The target, a Streptosporangium transcriptional regulator with an XRE-family HTH domain: MIDPHIAELLGIDPEAPETRRELRAAERDVRLIEELVRLRRARGLTQAQVAERMSRTQPAVSDFERLGGDPHLSTIRRYALAIGAEVTYVVSELDDPPSGPLEHAGER

The starting design, an 81-residue minibinder: GRAEAERQKRAVRERFKRVAVSIKEFTAGRIAQKRAELGGEELERAVEHELSKYIIYKQLARRRKQRQLREIDAALRRAQQ

Predicted structure:
Amino acid sequence: MIDPHIAELLGIDPEAPETRRELRAAERDVRLIEELVRLRRARGLTQAQVAERMSRTQPAVSDFERLGGDPHLSTIRRYALAIGAEVTYVVSELDDPPSGPLEHAGER
Amino acid sequence: GRAEAERQKRAVRERFKRVAVSIKEFTAGRIAQKRAELGGEELERAVEHELSKYIIYKQLARRRKQRQLREIDAALRRAQQ
């Protein structure tokens, strides 16, 4: 559950189903990155070594590890490869799916 | 028209800069509270938990900002039809 103070700052209804789905998605994204970072560390790789393998700068790898943006799937896969890992996906049905068109936020 | 939309977008960007600062200050306060209450490994886990939430809140803020910017553009497109 999102902290009420943060919900007020963001102007969101913390009880809305869309808010809950958005929160869960953000949580899953963070967990993915945290797991990748744990694996990098467990294998004794520095950010600089990963950056070299990815043909990126060390600051770019640091930014990726803090989830500073919205990385492309290809970036995630390249990072995973650079640390000797593979990301697999599981798709599940929602308990309470939205009806009709999604909000404008999901459009281009 | 376009000039009004750009003014609205600047206002949105400025508001979310302040929101980002507020989220950072909130997180710092939570961490300070944990340092006063806990020690050792328990403190380390609590701080990691607060930092994970901080990243989540920043992601939510970014998505809200982008939604509002897109809504301004959509309103402009409707007005031009």

The binder's first helix rests against target D3, H5, I6 and L9. Its second crosses a hydrophobic surface that includes target I2, L10, L23, A26, V30 and L67, with acidic E18, E22, D29 and E34 alongside. All structures and effects on binding described here are computed by a prediction model, not measured in a laboratory.

Binder S52 hydrogen-bonds to target E34, and binder Y57 lies against target I2 and I6. If the binder carried S52Y and Y57T, would binding get stronger?

Prediction: No, it would weaken, so the starting design stays. Y52 touches target V30 and E34 without the hydrogen bond, and the shorter T57 reaches only target I6. Either loss could be responsible.

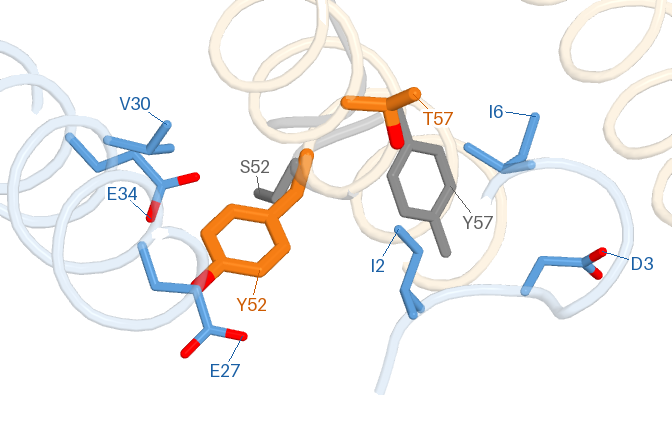
S52Y and Y57T near target I2, I6, V30 and E34, with old side chains gray, new ones orange and target residues blue. Throughout, dashed lines are the polar contacts of just the one model drawn; some don't hold up in repeat predictions, and the text doesn't count them.

Binder R63 touches target A26, salt-bridges to D29 and hydrogen-bonds to the E22 backbone. With R63L, plus S52T opposite target E34, would the binder hold on more firmly?

Prediction: Yes, more firmly, and both substitutions are carried forward. T52 keeps serine's hydrogen bond, while L63 retains only target A26. Binder Q59 trades its bond to the target L67 backbone for one to D29, and binder R15 bonds to the target L10 backbone. This rearrangement may compensate for arginine's lost bonds.

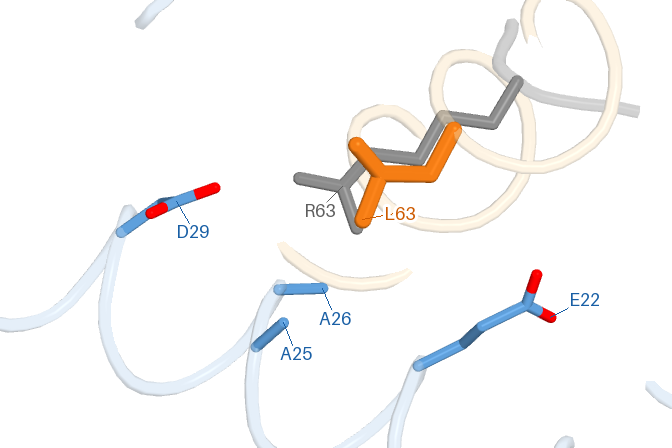
R63L beside target E22, A25, A26 and D29.

Binder R64 rests on target I12 and forms a salt bridge with E22. What happens to affinity when R64V is introduced?

Prediction: Affinity rises, making this mutant the best design so far. Valine keeps the I12 contact, and binder L60, L63 and R67 gain contacts with target I2, E22 and E18, respectively. A compact hydrophobic side chain probably lets its neighbours settle closer.

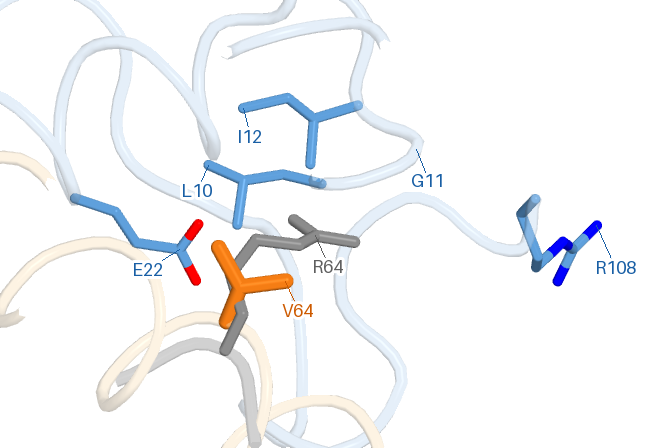
R64V beside target L10, I12 and E22.

Binder L63 sits on target E22, A25 and A26, while binder A74 grazes target H104. Is complex formation favoured or disfavoured by L63F with A74E?

Prediction: Disfavoured, and the pair is dropped. F63 leaves the alanines to lie on target E18 and E22, and E74 remains marginal. Binder R15 and Q59 lose their bonds to target L10 and D29, which may explain the decline.

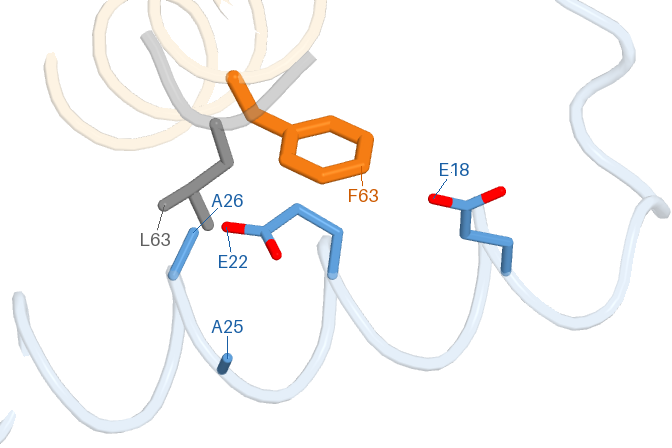
L63F among target E18, E22, A25 and A26.

Binder R77 has no lasting target contact, and binder R78 hydrogen-bonds to target H104. Which binds more tightly, the mutant with R77I and R78L or the best design so far?

Prediction: The best design so far, by a wide margin. The mutant docks differently, with I77 on target I6 and L78 lacking a steady partner. The new hydrophobic patch may encourage a competing arrangement.

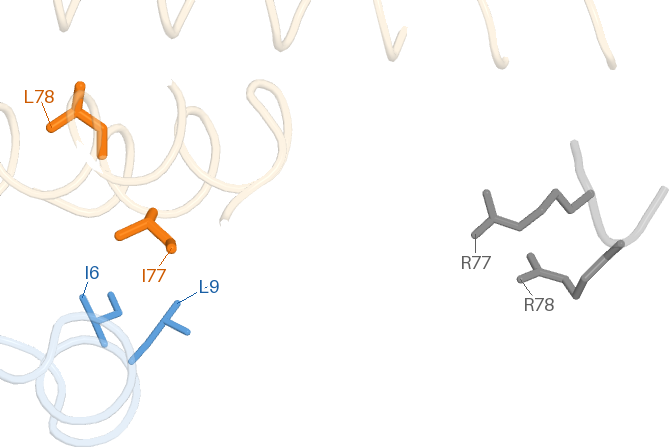
R77I and R78L with target I6 and L9, the old binder laid onto the new pose.

Binder S22 leans on target L9. Does S22G, together with L63F over target E22, A25 and A26, improve binding?

Prediction: No, binding stays about the same, and neither is kept. Glycine only brushes L9, while F63 this time preserves leucine's contacts. A ring therefore seems tolerable at 63, and the earlier decline cannot simply be blamed on it.

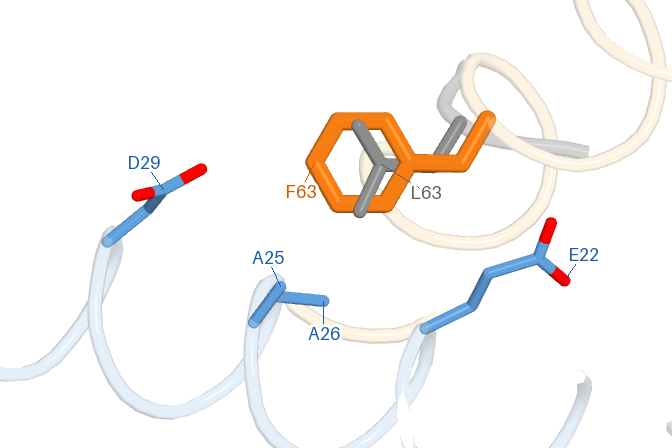
L63F beside target E22, A25, A26 and D29.

Binder I56 contacts target E27 and V30, and binder A74 skims target H104. If the binder carried I56L and A74D, would binding strengthen?

Prediction: No, it would stay about the same, so the pair is set aside. L56 adds target L23 and A26, but binder I55 loses target V30, and D74 finds no stable contact. The gains and losses may cancel.

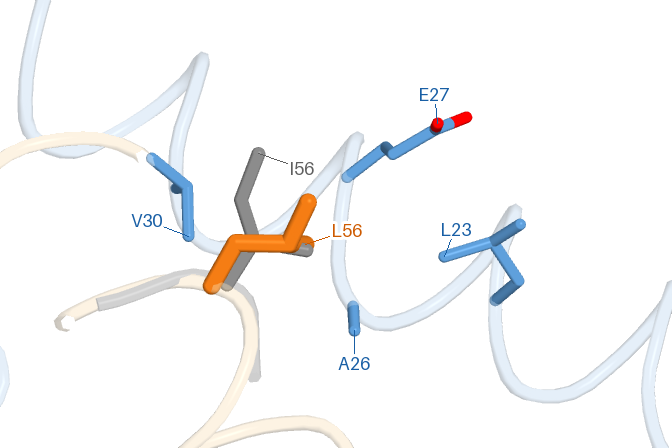
I56L among target L23, A26, E27 and V30.

Binder L60 nestles among target I2, L10, E22 and L23. With L60Y, plus I56W against target E27 and V30, would the binder grip more firmly?

Prediction: No, far less firmly, and both are discarded. W56 keeps the same partners, and Y60 exchanges target E22 for A26. Binder T52, L63 and R67 lose interactions on either side, suggesting that the two bulky rings keep the helix from seating.

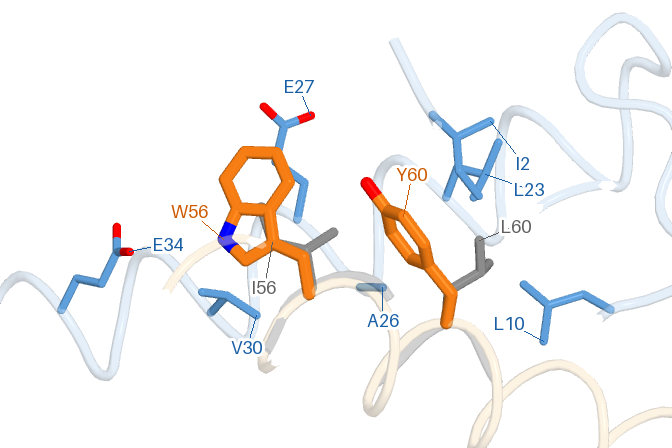
L60Y and I56W near target I2, L10, L23, E27 and V30.

Binder F26 covers target D3, H5 and I6. What happens to affinity with F26H?

Prediction: Affinity holds steady, and phenylalanine stays. Histidine still lies on target H5 and I6 and hydrogen-bonds to D3. The new bond may only repay the cost of taking polar groups out of water.

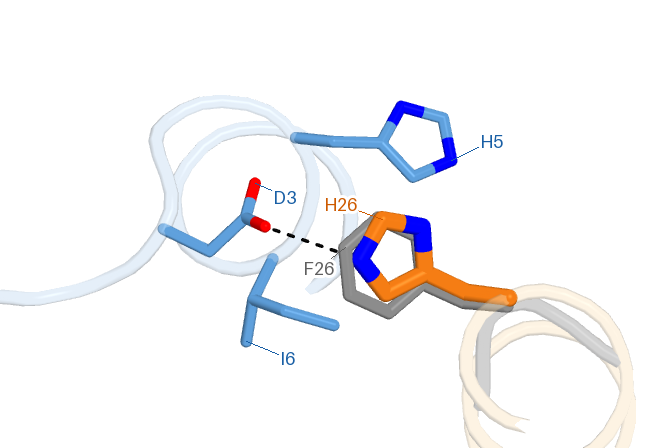
F26H beside target D3, H5 and I6.

Binder A74 only just reaches target H104. Does A74L favour or disfavour complex formation?

Prediction: Neither, and alanine remains. Leucine makes no persistent target contact, so its extra hydrophobic surface apparently has nothing to rest on.

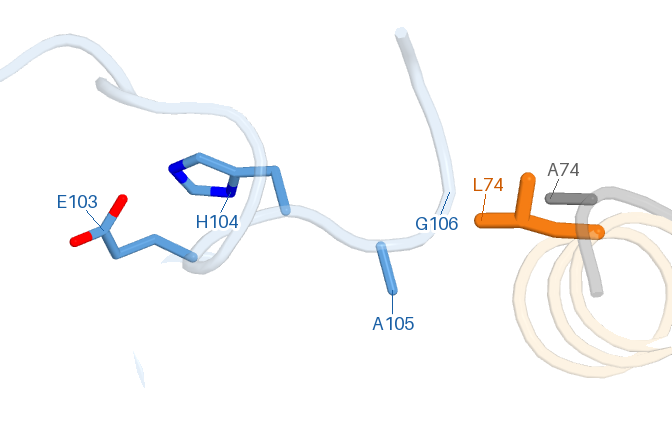
A74L near target E103, H104, A105 and G106.

Binder A61 grazes target L10, while binder R67 forms salt bridges with target E18 and E22. Which binds more tightly, the mutant with A61L and R67P or the best design so far?

Prediction: The best design so far, by a long way. The mutant cannot be placed reliably, so its contacts are unknown. Proline removes the charge and probably disrupts the helix, although crowding by leucine could contribute.

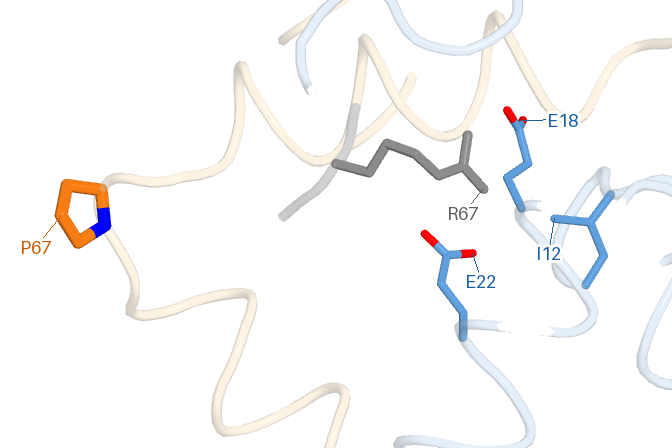
R67P near target I12, E18 and E22, the mutant laid onto the earlier design's pose.

Binder R15 hydrogen-bonds to the backbone of target L9 and L10, and binder Q68 brushes that same L10. Do R15M and Q68N make the binder bind better?

Prediction: No, it binds far worse, and both are dropped. The binder shifts, placing M15 on target I6, leaving N68 without a steady partner and breaking binder T52's bond to target E34. These contacts do not reveal which substitution drives the shift.

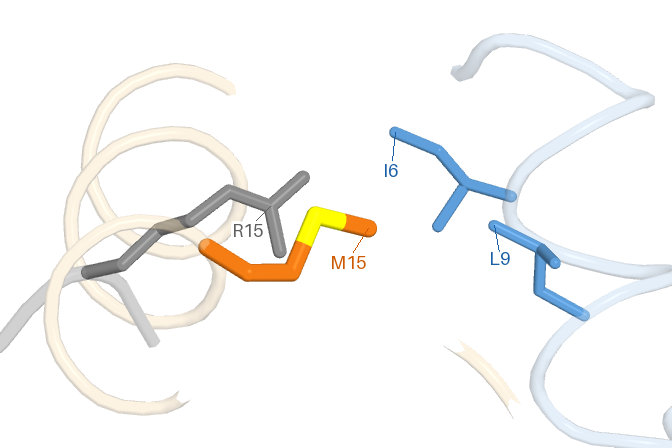
R15M with target I6 and L9, the old binder laid onto the new pose.

Binder Q59 touches target A26 and L67 and bonds to D29, while binder R62 bonds to the backbone of target G68 and G69. If the binder carried Q59N and R62H, would binding get stronger?

Prediction: No, it would weaken, so neither is kept. N59 still bonds to target D29 and adds the A26 backbone, but H62 moves to target D70, and binder L63 loses target E22. The shorter side chains may span this region less comfortably.

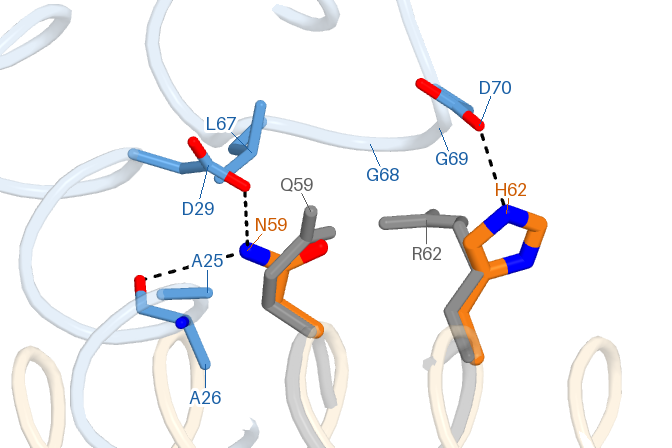
Q59N and R62H near target A26, D29, G68, G69 and D70.

Binder I55 contacts target V30, R66 and L67, and binder L63 covers target E22, A25 and A26. With I55L and L63D, would the binder hold on more firmly?

Prediction: No, about as firmly as before, and the mutant is set aside. L55 keeps target V30 and R66, and binder K58 gains a bond to the R66 backbone. Binder D63, however, sits near the like charge of target D29, and repulsion might offset any gain.

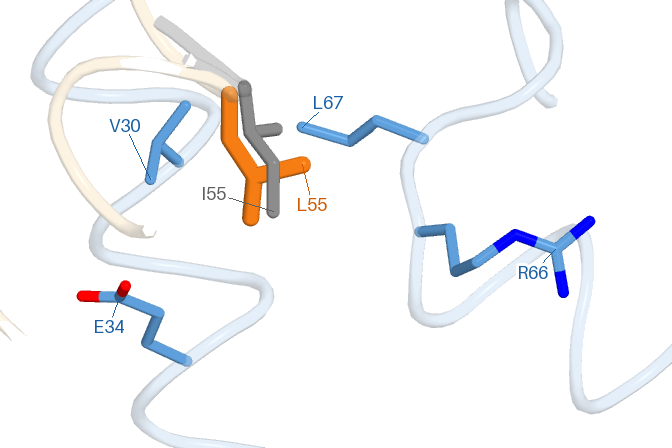
I55L among target V30, E34, R66 and L67.

Binder Q68 lightly touches target L10. What happens to affinity when Q68F is paired with I55L, at the position facing target V30, R66 and L67?

Prediction: Affinity rises, and this becomes the best design so far. L55 and K58 repeat the previous mutant's contacts, while binder T52 and Y57 add packing against target E34 and I2. F68 merely skims target L10 and G11. The helix may seat better overall, though neither substitution is tested alone.

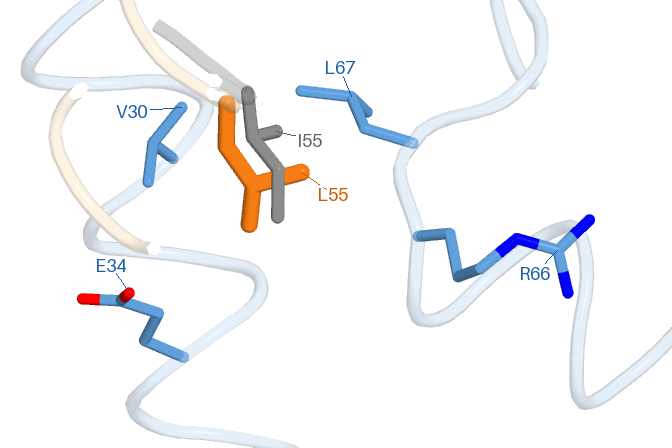
I55L beside target V30, E34, R66 and L67.

Binder F16 grazes target L10, and binder L63 still covers target E22, A25 and A26. Is complex formation favoured or disfavoured by F16M with L63K?

Prediction: Neither, so they are not carried forward. M16 stays peripheral, while K63 keeps leucine's contacts and adds a salt bridge to target D29. Lysine's hydrocarbon stem probably stands in for leucine, with the charge pair bringing no evident net gain.

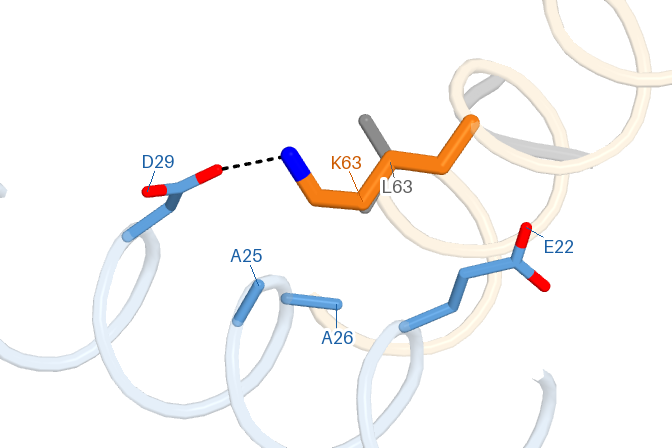
L63K beside target E22, A25, A26 and D29.

Binder L60 reaches target I2, L10, E22 and L23. Which binds more tightly, the L60V mutant or the best design so far?

Prediction: The best design so far does. Valine retains only target E22, and binder Y57 loses a bond to the target D3 backbone. Valine appears too short to fill this hydrophobic pocket.

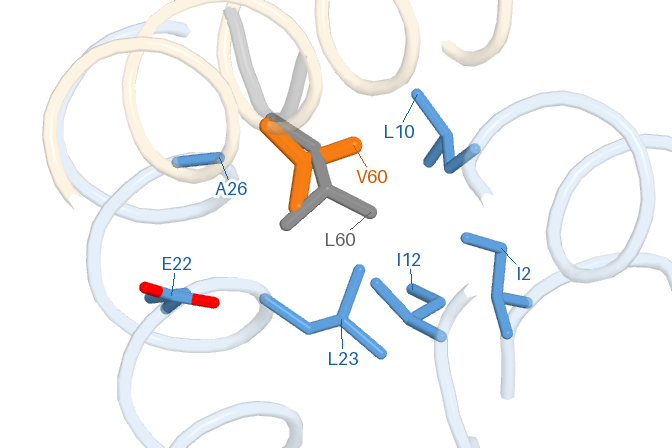
L60V among target I2, L10, E22 and L23.

Binder V19 rests on target L9, and binder R15 bonds to the backbone of target L9 and L10. Do R15M and V19S improve binding?

Prediction: No, binding stays about the same, and neither is kept. S19 makes only glancing contact, but binder M15, F16 and A61 settle against target L10, perhaps replacing the lost bonds. Losing R15 therefore need not cause the large drop predicted alongside Q68N.

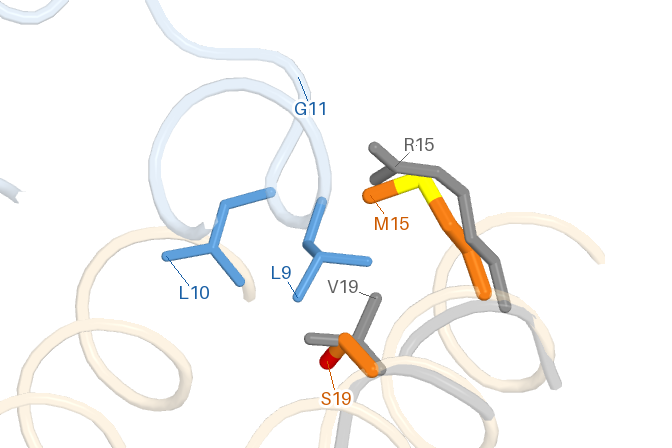
R15M and V19S near target L9, L10 and G11.

Binder F26 lies on target D3, H5 and I6, and binder I56 on target E27 and V30. If the binder carried F26W and I56Q, would binding strengthen?

Prediction: No, it would stay about the same, and the pair is left out. Both new side chains keep the old partners, suggesting that these positions accept some variation in size and polarity.

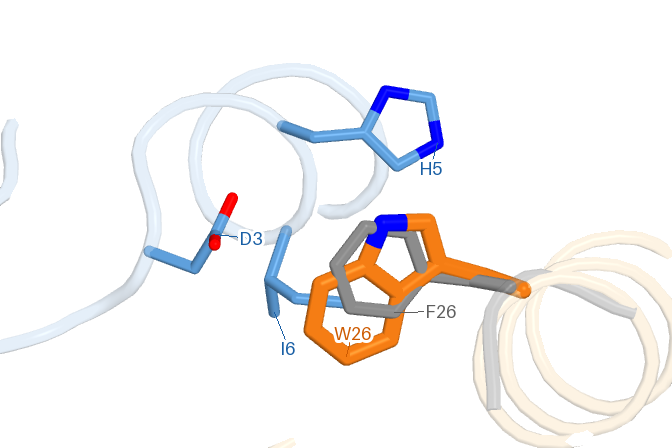
F26W beside target D3, H5 and I6.

The best design overall carries S52T, I55L, R63L, R64V and Q68F, and is predicted to bind far better than the start, with a confidently modelled interface: GRAEAERQKRAVRERFKRVAVSIKEFTAGRIAQKRAELGGEELERAVEHELTKYLIYKQLARLVKQRFLREIDAALRRAQQ

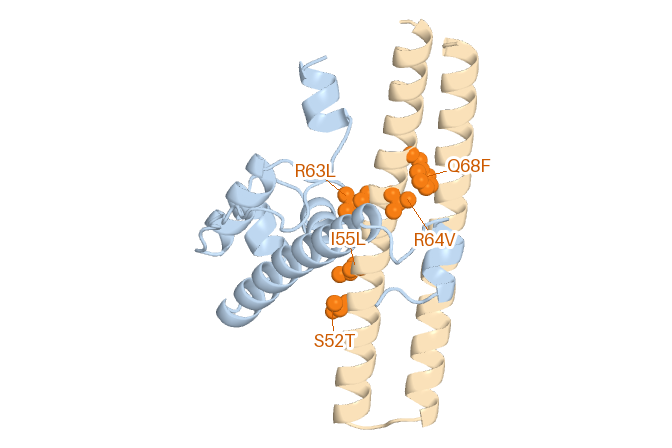
The final complex, with the target pale blue, the binder pale orange and side chains that differ from the start as orange spheres.

The predictions favour a binder whose second helix lays moderately sized hydrophobic side chains along the target. The clearest evidence is for leucine at 60, reaching target I2, L10 and L23, and valine rather than arginine at 64, against target I12. Binder T52, L55, L63 and F68 belong to favourable pairs, so their separate contributions are uncertain. Positions 56 and 63 tolerate several chemistries, and position 26, on the first helix, accepts each aromatic ring tried.

Around this core, the favoured design keeps polar anchors: binder T52 to target E34, binder Y57 to the target D3 backbone, binder Q59 to target D29, and binder R67 to target E22. The long, basic binder residues K58 and R62 reach the target backbone from R66 to G68.

The predictions offer no reward for changing position 74 and discourage shortening L60. With the caution that paired substitutions require, they also argue against large rings at both 56 and 60, tyrosine at 52 with a smaller residue at 57, shorter side chains at 59 and 62, proline within the second helix, and hydrophobic replacements for binder R77 and R78.